Mutating a nanobody against MsrA

The target is peptide methionine sulfoxide reductase MsrA.

Target sequence: MDKARFAMGCFWGSEAAFRHLPGVTATTVGYSGGSTVDPTYKQVCSNRTGHAETVEVEFDPGVVSYEKLLDVFWENHDPTTLDRQGPDVGSQYRSAIFYLTPAQEAAARASKQALETSGALHRPVVTTITPAAPFYRAEEYHQQYLEKNGMAACHMPSR

Starting nanobody, numbered sequentially along the chain: EVQLVESGGGLVQPGGSLRLSCAASGRTDSISITGWFRQAPGQEREFVALILIAIGITDYSDSAKGRFTISRDNAKNTVYLQMNSLKPEDTGVYFCAALSSLRRGYDYWGQGTQVTVSS

Folding the sequences together gives this model.
Amino acid sequence: MDKARFAMGCFWGSEAAFRHLPGVTATTVGYSGGSTVDPTYKQVCSNRTGHAETVEVEFDPGVVSYEKLLDVFWENHDPTTLDRQGPDVGSQYRSAIFYLTPAQEAAARASKQALETSGALHRPVVTTITPAAPFYRAEEYHQQYLEKNGMAACHMPSR
Amino acid sequence: EVQLVESGGGLVQPGGSLRLSCAASGRTDSISITGWFRQAPGQEREFVALILIAIGITDYSDSAKGRFTISRDNAKNTVYLQMNSLKPEDTGVYFCAALSSLRRGYDYWGQGTQVTVSS
């Protein structure tokens, strides 16, 4: 089993985008890319920790490729808005790929370049591609939030 | 394998409104983005608006922002462009376009619907 980490806005919706994809064996939502250790959700929402809301996807590479996970990533958020995702404003909602291996870095950079050259989007892609930093699992009530609550909404309450 | 049909164009006075529809058929589950483009006589085709089908996130050209609204009805496989406060500069043929692969861009195009804004 391999792992992949993506920040693509509110992690409730991020998890939902991957959780039932064939070949995905587990999803975990958390915080990554910032400077503080073991942050709480409230601390991350201050926008002073530098952490992004991040989904970690565990997958069977014999069933689903990292490149397919990248396609899901690009198709399920707006990667053109710096430090925001739709109505959710703040660096915690930024678009980012946290690569775990050199192969993941190469694939991520190639997929970003292909997206930029395709003309599919009106604005430049602002997604950062950086090495994986420590991943901090979010509080249990955040895990599988949409599934547990039967909600159609893909957004965290901003207030 | 995807067909797009625009409707809702017509003649309207400046300041008026129109609602365009883009009905999709065929392999509609493969569509990732639907966009609206327009072409005035003697001009290149230009971007108006797009919507990411899965999540409903939208973007607009500078000329459309604040006046036009793109929306979707996934049950009907239809995307709409509500155009308000229309100006003569909005005159042209409006095309909807769809893509199924972000790497290839817009693969499917409708035949267009004419919008004319004049007194």

All structures and binding changes here are computational predictions, not laboratory measurements.

Mutant 1. S32Y+R104L is predicted to bind more weakly than the starting sequence, which remains the working design. S32 in CDR1 hydrogen-bonds to target E75, while R104 in CDR3 only grazes target S118. Tyrosine may be too bulky to preserve that bond, but the mutant cannot be placed reliably and either mutation could be responsible.

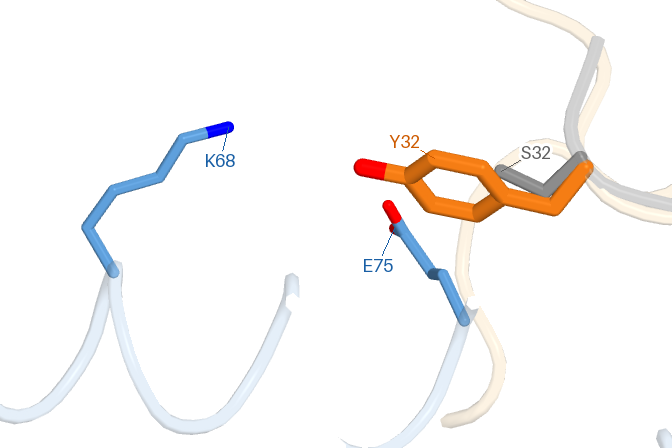
S32Y overlaid on the earlier pose near target K68 and E75, with the old side chain gray, the new one orange and target residues blue. In every panel, a dashed line is a polar contact in that particular model; the text counts only contacts that most of the models share.

Mutant 2. I33N+D59V is predicted to be damaging and is dropped. I33 in CDR1 brushes target A120 and L121, and D59 in CDR2 lies against target H122 and forms a salt bridge with R123. The new binding mode is uncertain, though valine cannot supply that charge and asparagine makes position 33 polar.

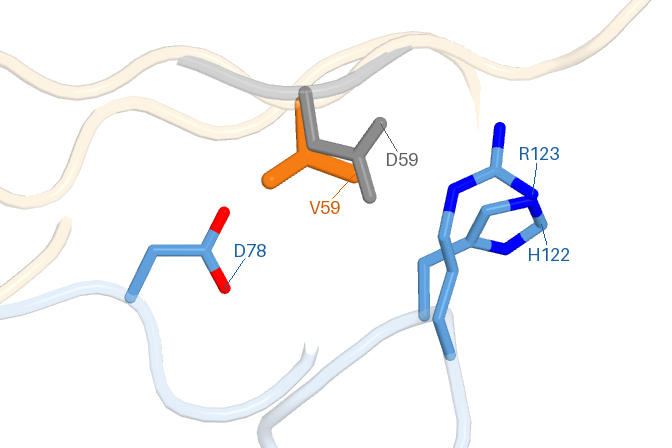
D59V overlaid on the earlier pose, with target D78, H122 and R123.

Mutant 3. I55Y+I57H is predicted to destabilize the complex. In the working design, these CDR2 isoleucines rest on the target, I55 against N76 and H77, and I57 against D78. Two rings may fit poorly in their place, but the model finds no dependable arrangement to confirm it.

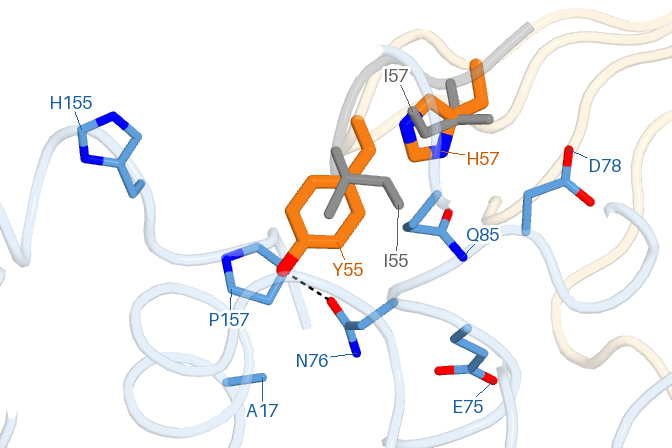
I55Y and I57H, with nearby target residues including N76, D78 and Q85.

Mutant 4. I33H alone is predicted to weaken binding, and leaves the nanobody's position unresolved. The faint contact of I33 with target A120 and L121 hardly explains this. Isoleucine may instead help shape the nanobody's own binding surface.

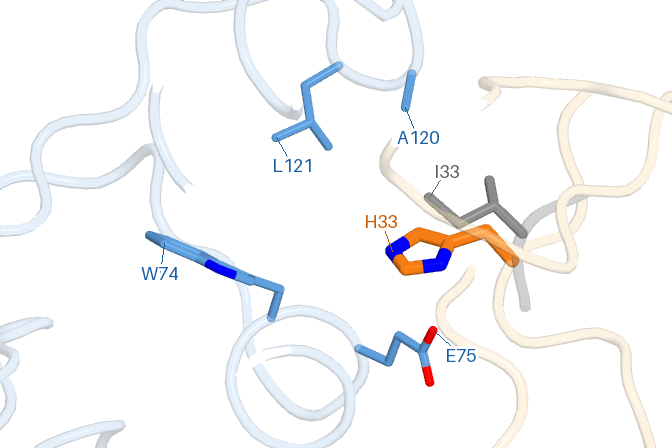
I33H, with target W74, E75, A120 and L121.

Mutant 5. For I33Y+L102N, the prediction is weaker binding. L102 in CDR3 nestles against target W74, E75 and L115, and its backbone hydrogen-bonds to S118. Asparagine would offer less nonpolar surface there, but the pose is unreliable and position 33 has changed too.

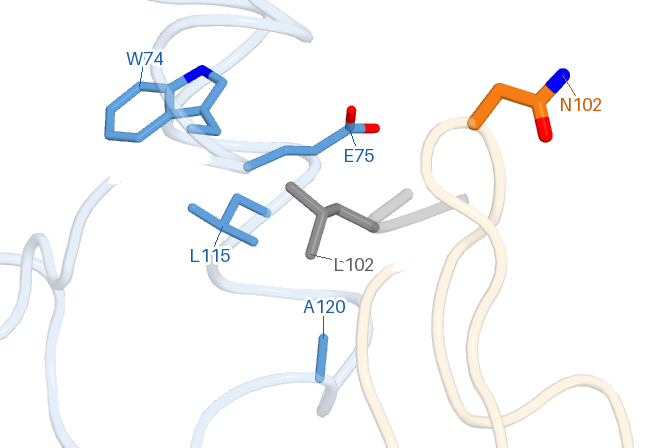
L102N overlaid on the earlier pose, with target W74, E75, L115 and A120.

Mutant 6. G105N is predicted to be damaging. G105 in CDR3 makes only glancing contact with target S118, and no clear complex emerges with asparagine. The loop may need glycine's small size or backbone freedom.

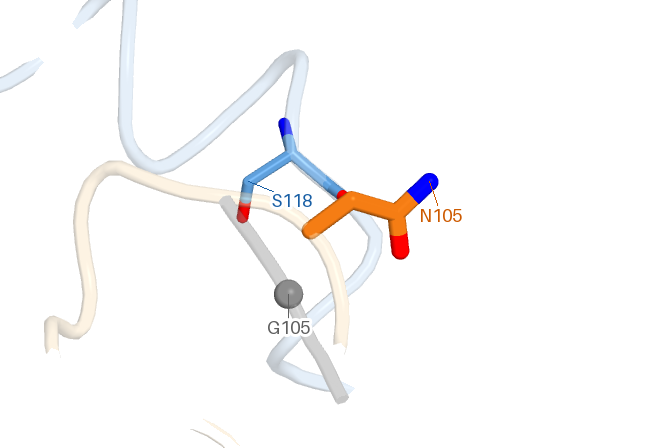
G105N beside target S118.

Mutant 7. S32R is predicted to stabilize the complex greatly and becomes the working design. Serine's hydrogen bond to target E75 gives way to a salt bridge, probably because arginine brings both reach and opposite charge to this helix glutamate. CDR3 also adjusts: L102 trades target E75 for A120, and R103 gains contact with target S111.

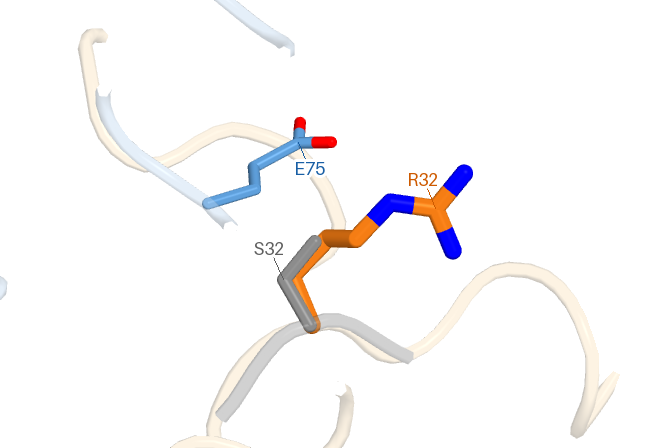
S32R beside target E75.

Mutant 8. R103T+D107E, both in CDR3, is predicted to be advantageous, and both mutations are carried forward. R103 had a salt bridge to target D71 and touched S111 and A114. T103 keeps only A114 and adds L115, while the nanobody's L102 regains target E75. Position 107 makes no consistent target contact with either side chain. A compact residue may suit the nonpolar A114/L115 patch enough to offset the lost bridge, although neither mutation is tested alone.

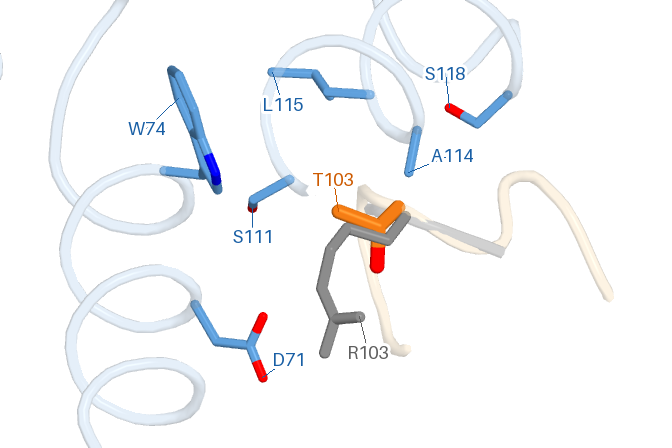
R103T, with target D71, W74, S111, A114, L115 and S118.

Mutant 9. R32S+L52H is predicted to bind far more weakly than the working design. R32 and the CDR2 residue L52 both lean on target E75, and the mutant has no trustworthy pose. Reversing S32R gives up the salt bridge, which plausibly explains part of the loss. The share due to histidine is unknown.

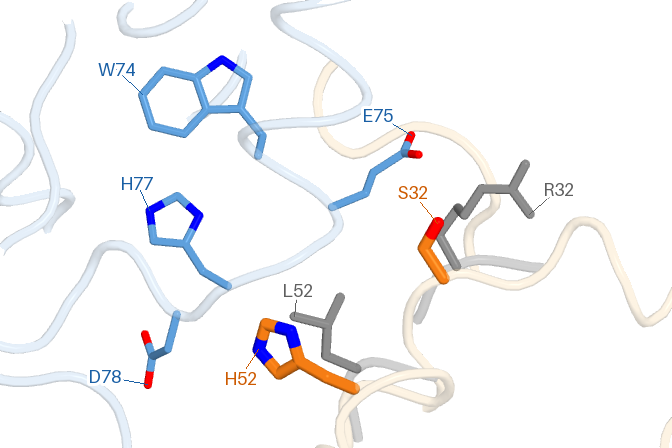
L52H and R32S, with target W74, E75, H77 and D78.

Mutant 10. I55Y+D59Y is predicted to be severely damaging. It replaces I55, next to target N76 and H77, and D59, paired with target R123, and the model cannot settle on a placement. Crowding at 55 and lost charge at 59 are both plausible causes, echoing mutants 3 and 2.

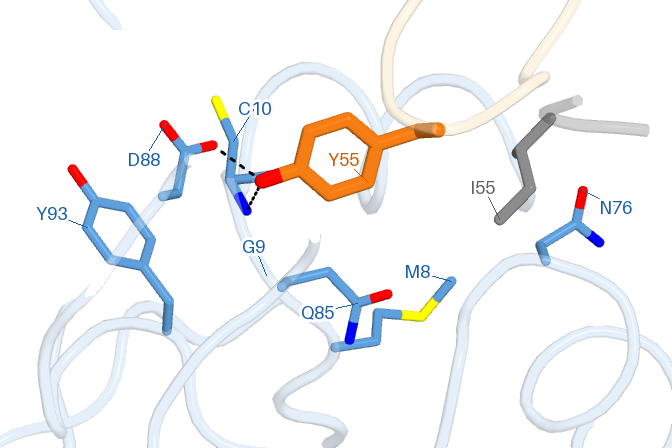
I55Y, with nearby target residues including C10, N76, Q85 and Y93.

Mutant 11. A large predicted destabilization follows R32H+L99M. R32 bridges to target E75, and L99 in CDR3 sits against target A120. Histidine is shorter than arginine and mostly neutral, so it probably cannot maintain the bridge. With the new geometry in doubt, methionine's effect cannot be separated.

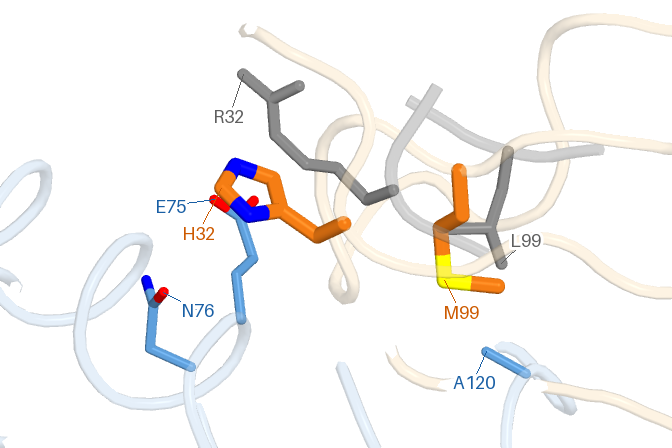
R32H and L99M, with target E75, N76 and A120.

Mutant 12. L50E is predicted to bind much more weakly. L50 in CDR2 meets target L121, leucine against leucine. The mutant does not dock convincingly, and the likely cost is burying a charge at a hydrophobic contact.

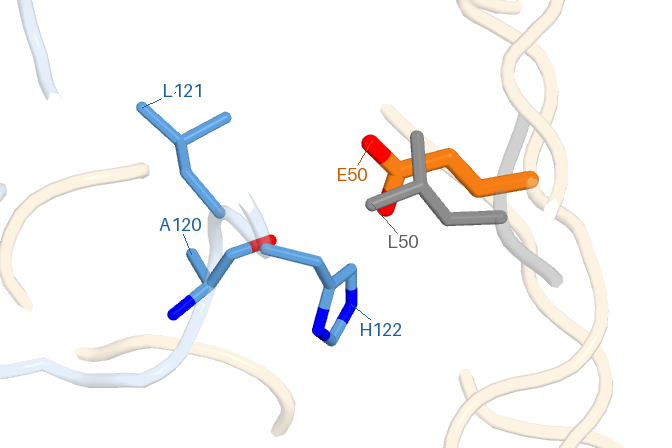
L50E, with target A120, L121 and H122.

Mutant 13. I57L+S101K is predicted to bind more tightly and becomes the working design. L57 keeps the contact with target D78 that isoleucine made. In CDR3, S101 had no lasting partner, whereas K101 lies along target D71 and forms a salt bridge, engaging the aspartate released in mutant 8. That bridge is an appealing explanation, but the gain belongs to the pair.

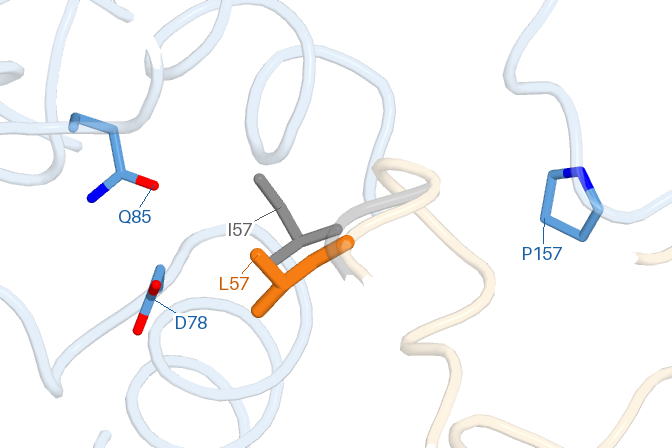
I57L, with target D78, Q85 and P157.

Mutant 14. L102N, now on its own, is predicted to destabilize the complex strongly. Asparagine keeps the backbone hydrogen bond to target S118 and adds a bond to the backbone of target W74. However, leucine's close fit against W74, E75, L115 and A120 disappears, and the nanobody's K101 no longer lies snugly on target D71. One extra hydrogen bond apparently cannot pay for the lost hydrophobic burial.

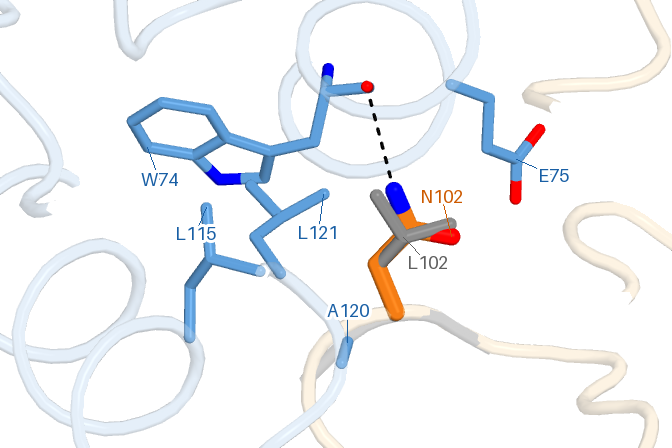
L102N, with target W74, E75, L115, A120 and L121.

Mutant 15. L50F+D59Q is predicted to be highly damaging, and its orientation on the target is unclear. Phenylalanine retains the hydrophobic character of L50 but may be too large beside target L121. Glutamine lacks the charge with which D59 pairs with target R123. Either could account for the result.

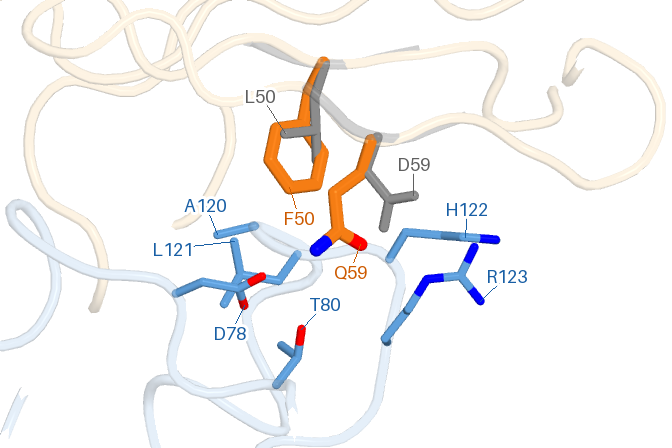
D59Q and L50F overlaid on the earlier pose, with target residues including L121, H122 and R123.

Mutant 16. D29T+L99H is predicted to bind more weakly and is not kept. Position 29 in CDR1 has no persistent target contact before or after. H99 loses leucine's contact with target A120, and the nanobody's Y106 loses its contact with target G119. This suggests that leucine supports the fit against that loop, though an indirect effect of D29T remains possible.

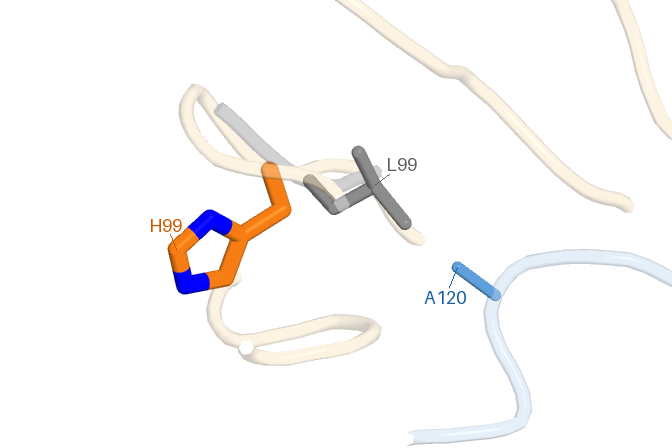
L99H beside target A120.

The best design overall is mutant 13, carrying S32R+I57L+S101K+R103T+D107E. It is predicted to bind far more tightly than the starting nanobody, with a confidently modelled interface.

Final sequence: EVQLVESGGGLVQPGGSLRLSCAASGRTDSIRITGWFRQAPGQEREFVALILIAIGLTDYSDSAKGRFTISRDNAKNTVYLQMNSLKPEDTGVYFCAALSKLTRGYEYWGQGTQVTVSS

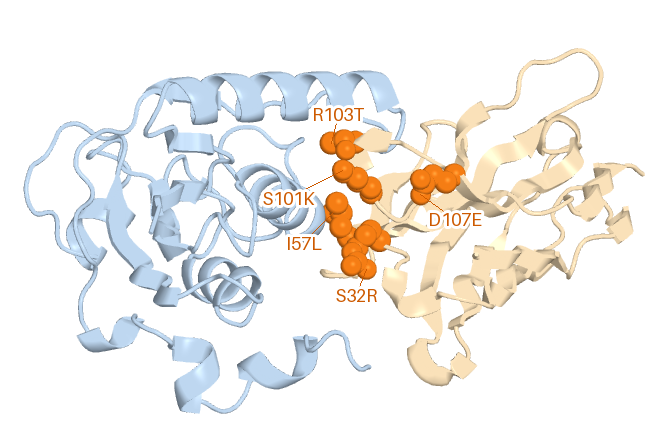
The final complex, with the target pale blue, the nanobody pale orange and side chains that differ from the start shown as orange spheres.

Against this face of MsrA, the predictions favor complementary charges around a hydrophobic center. The target's acidic helix suits long, positive side chains: nanobody R32 at E75, the clearest single gain, and K101 at D71, which arrived with another mutation. Target R123 appears to want an acid at nanobody position 59. All replacements of D59 fare worse, although each comes with a second mutation.

At the center, the predictions favor nanobody L102 against target W74, L115 and A120, and L50 against target L121. L99 and Y106 cover target A120, with Y106 hydrogen-bonding to its backbone, and the compact T103 fits beside target A114 and L115. Aliphatic residues at nanobody positions 52, 55 and 57 follow the target from E75 to D78, and framework F47 meets target H122.

The predictions most clearly disfavor the polar or charged replacements tried at nanobody positions 102 and 50. Rings at 32, 50, 52, 55, 57 and 99 also fare poorly, but only in double mutants. Finally, they favor keeping the nanobody's I33 and G105, which matter more than their slight target contacts suggest.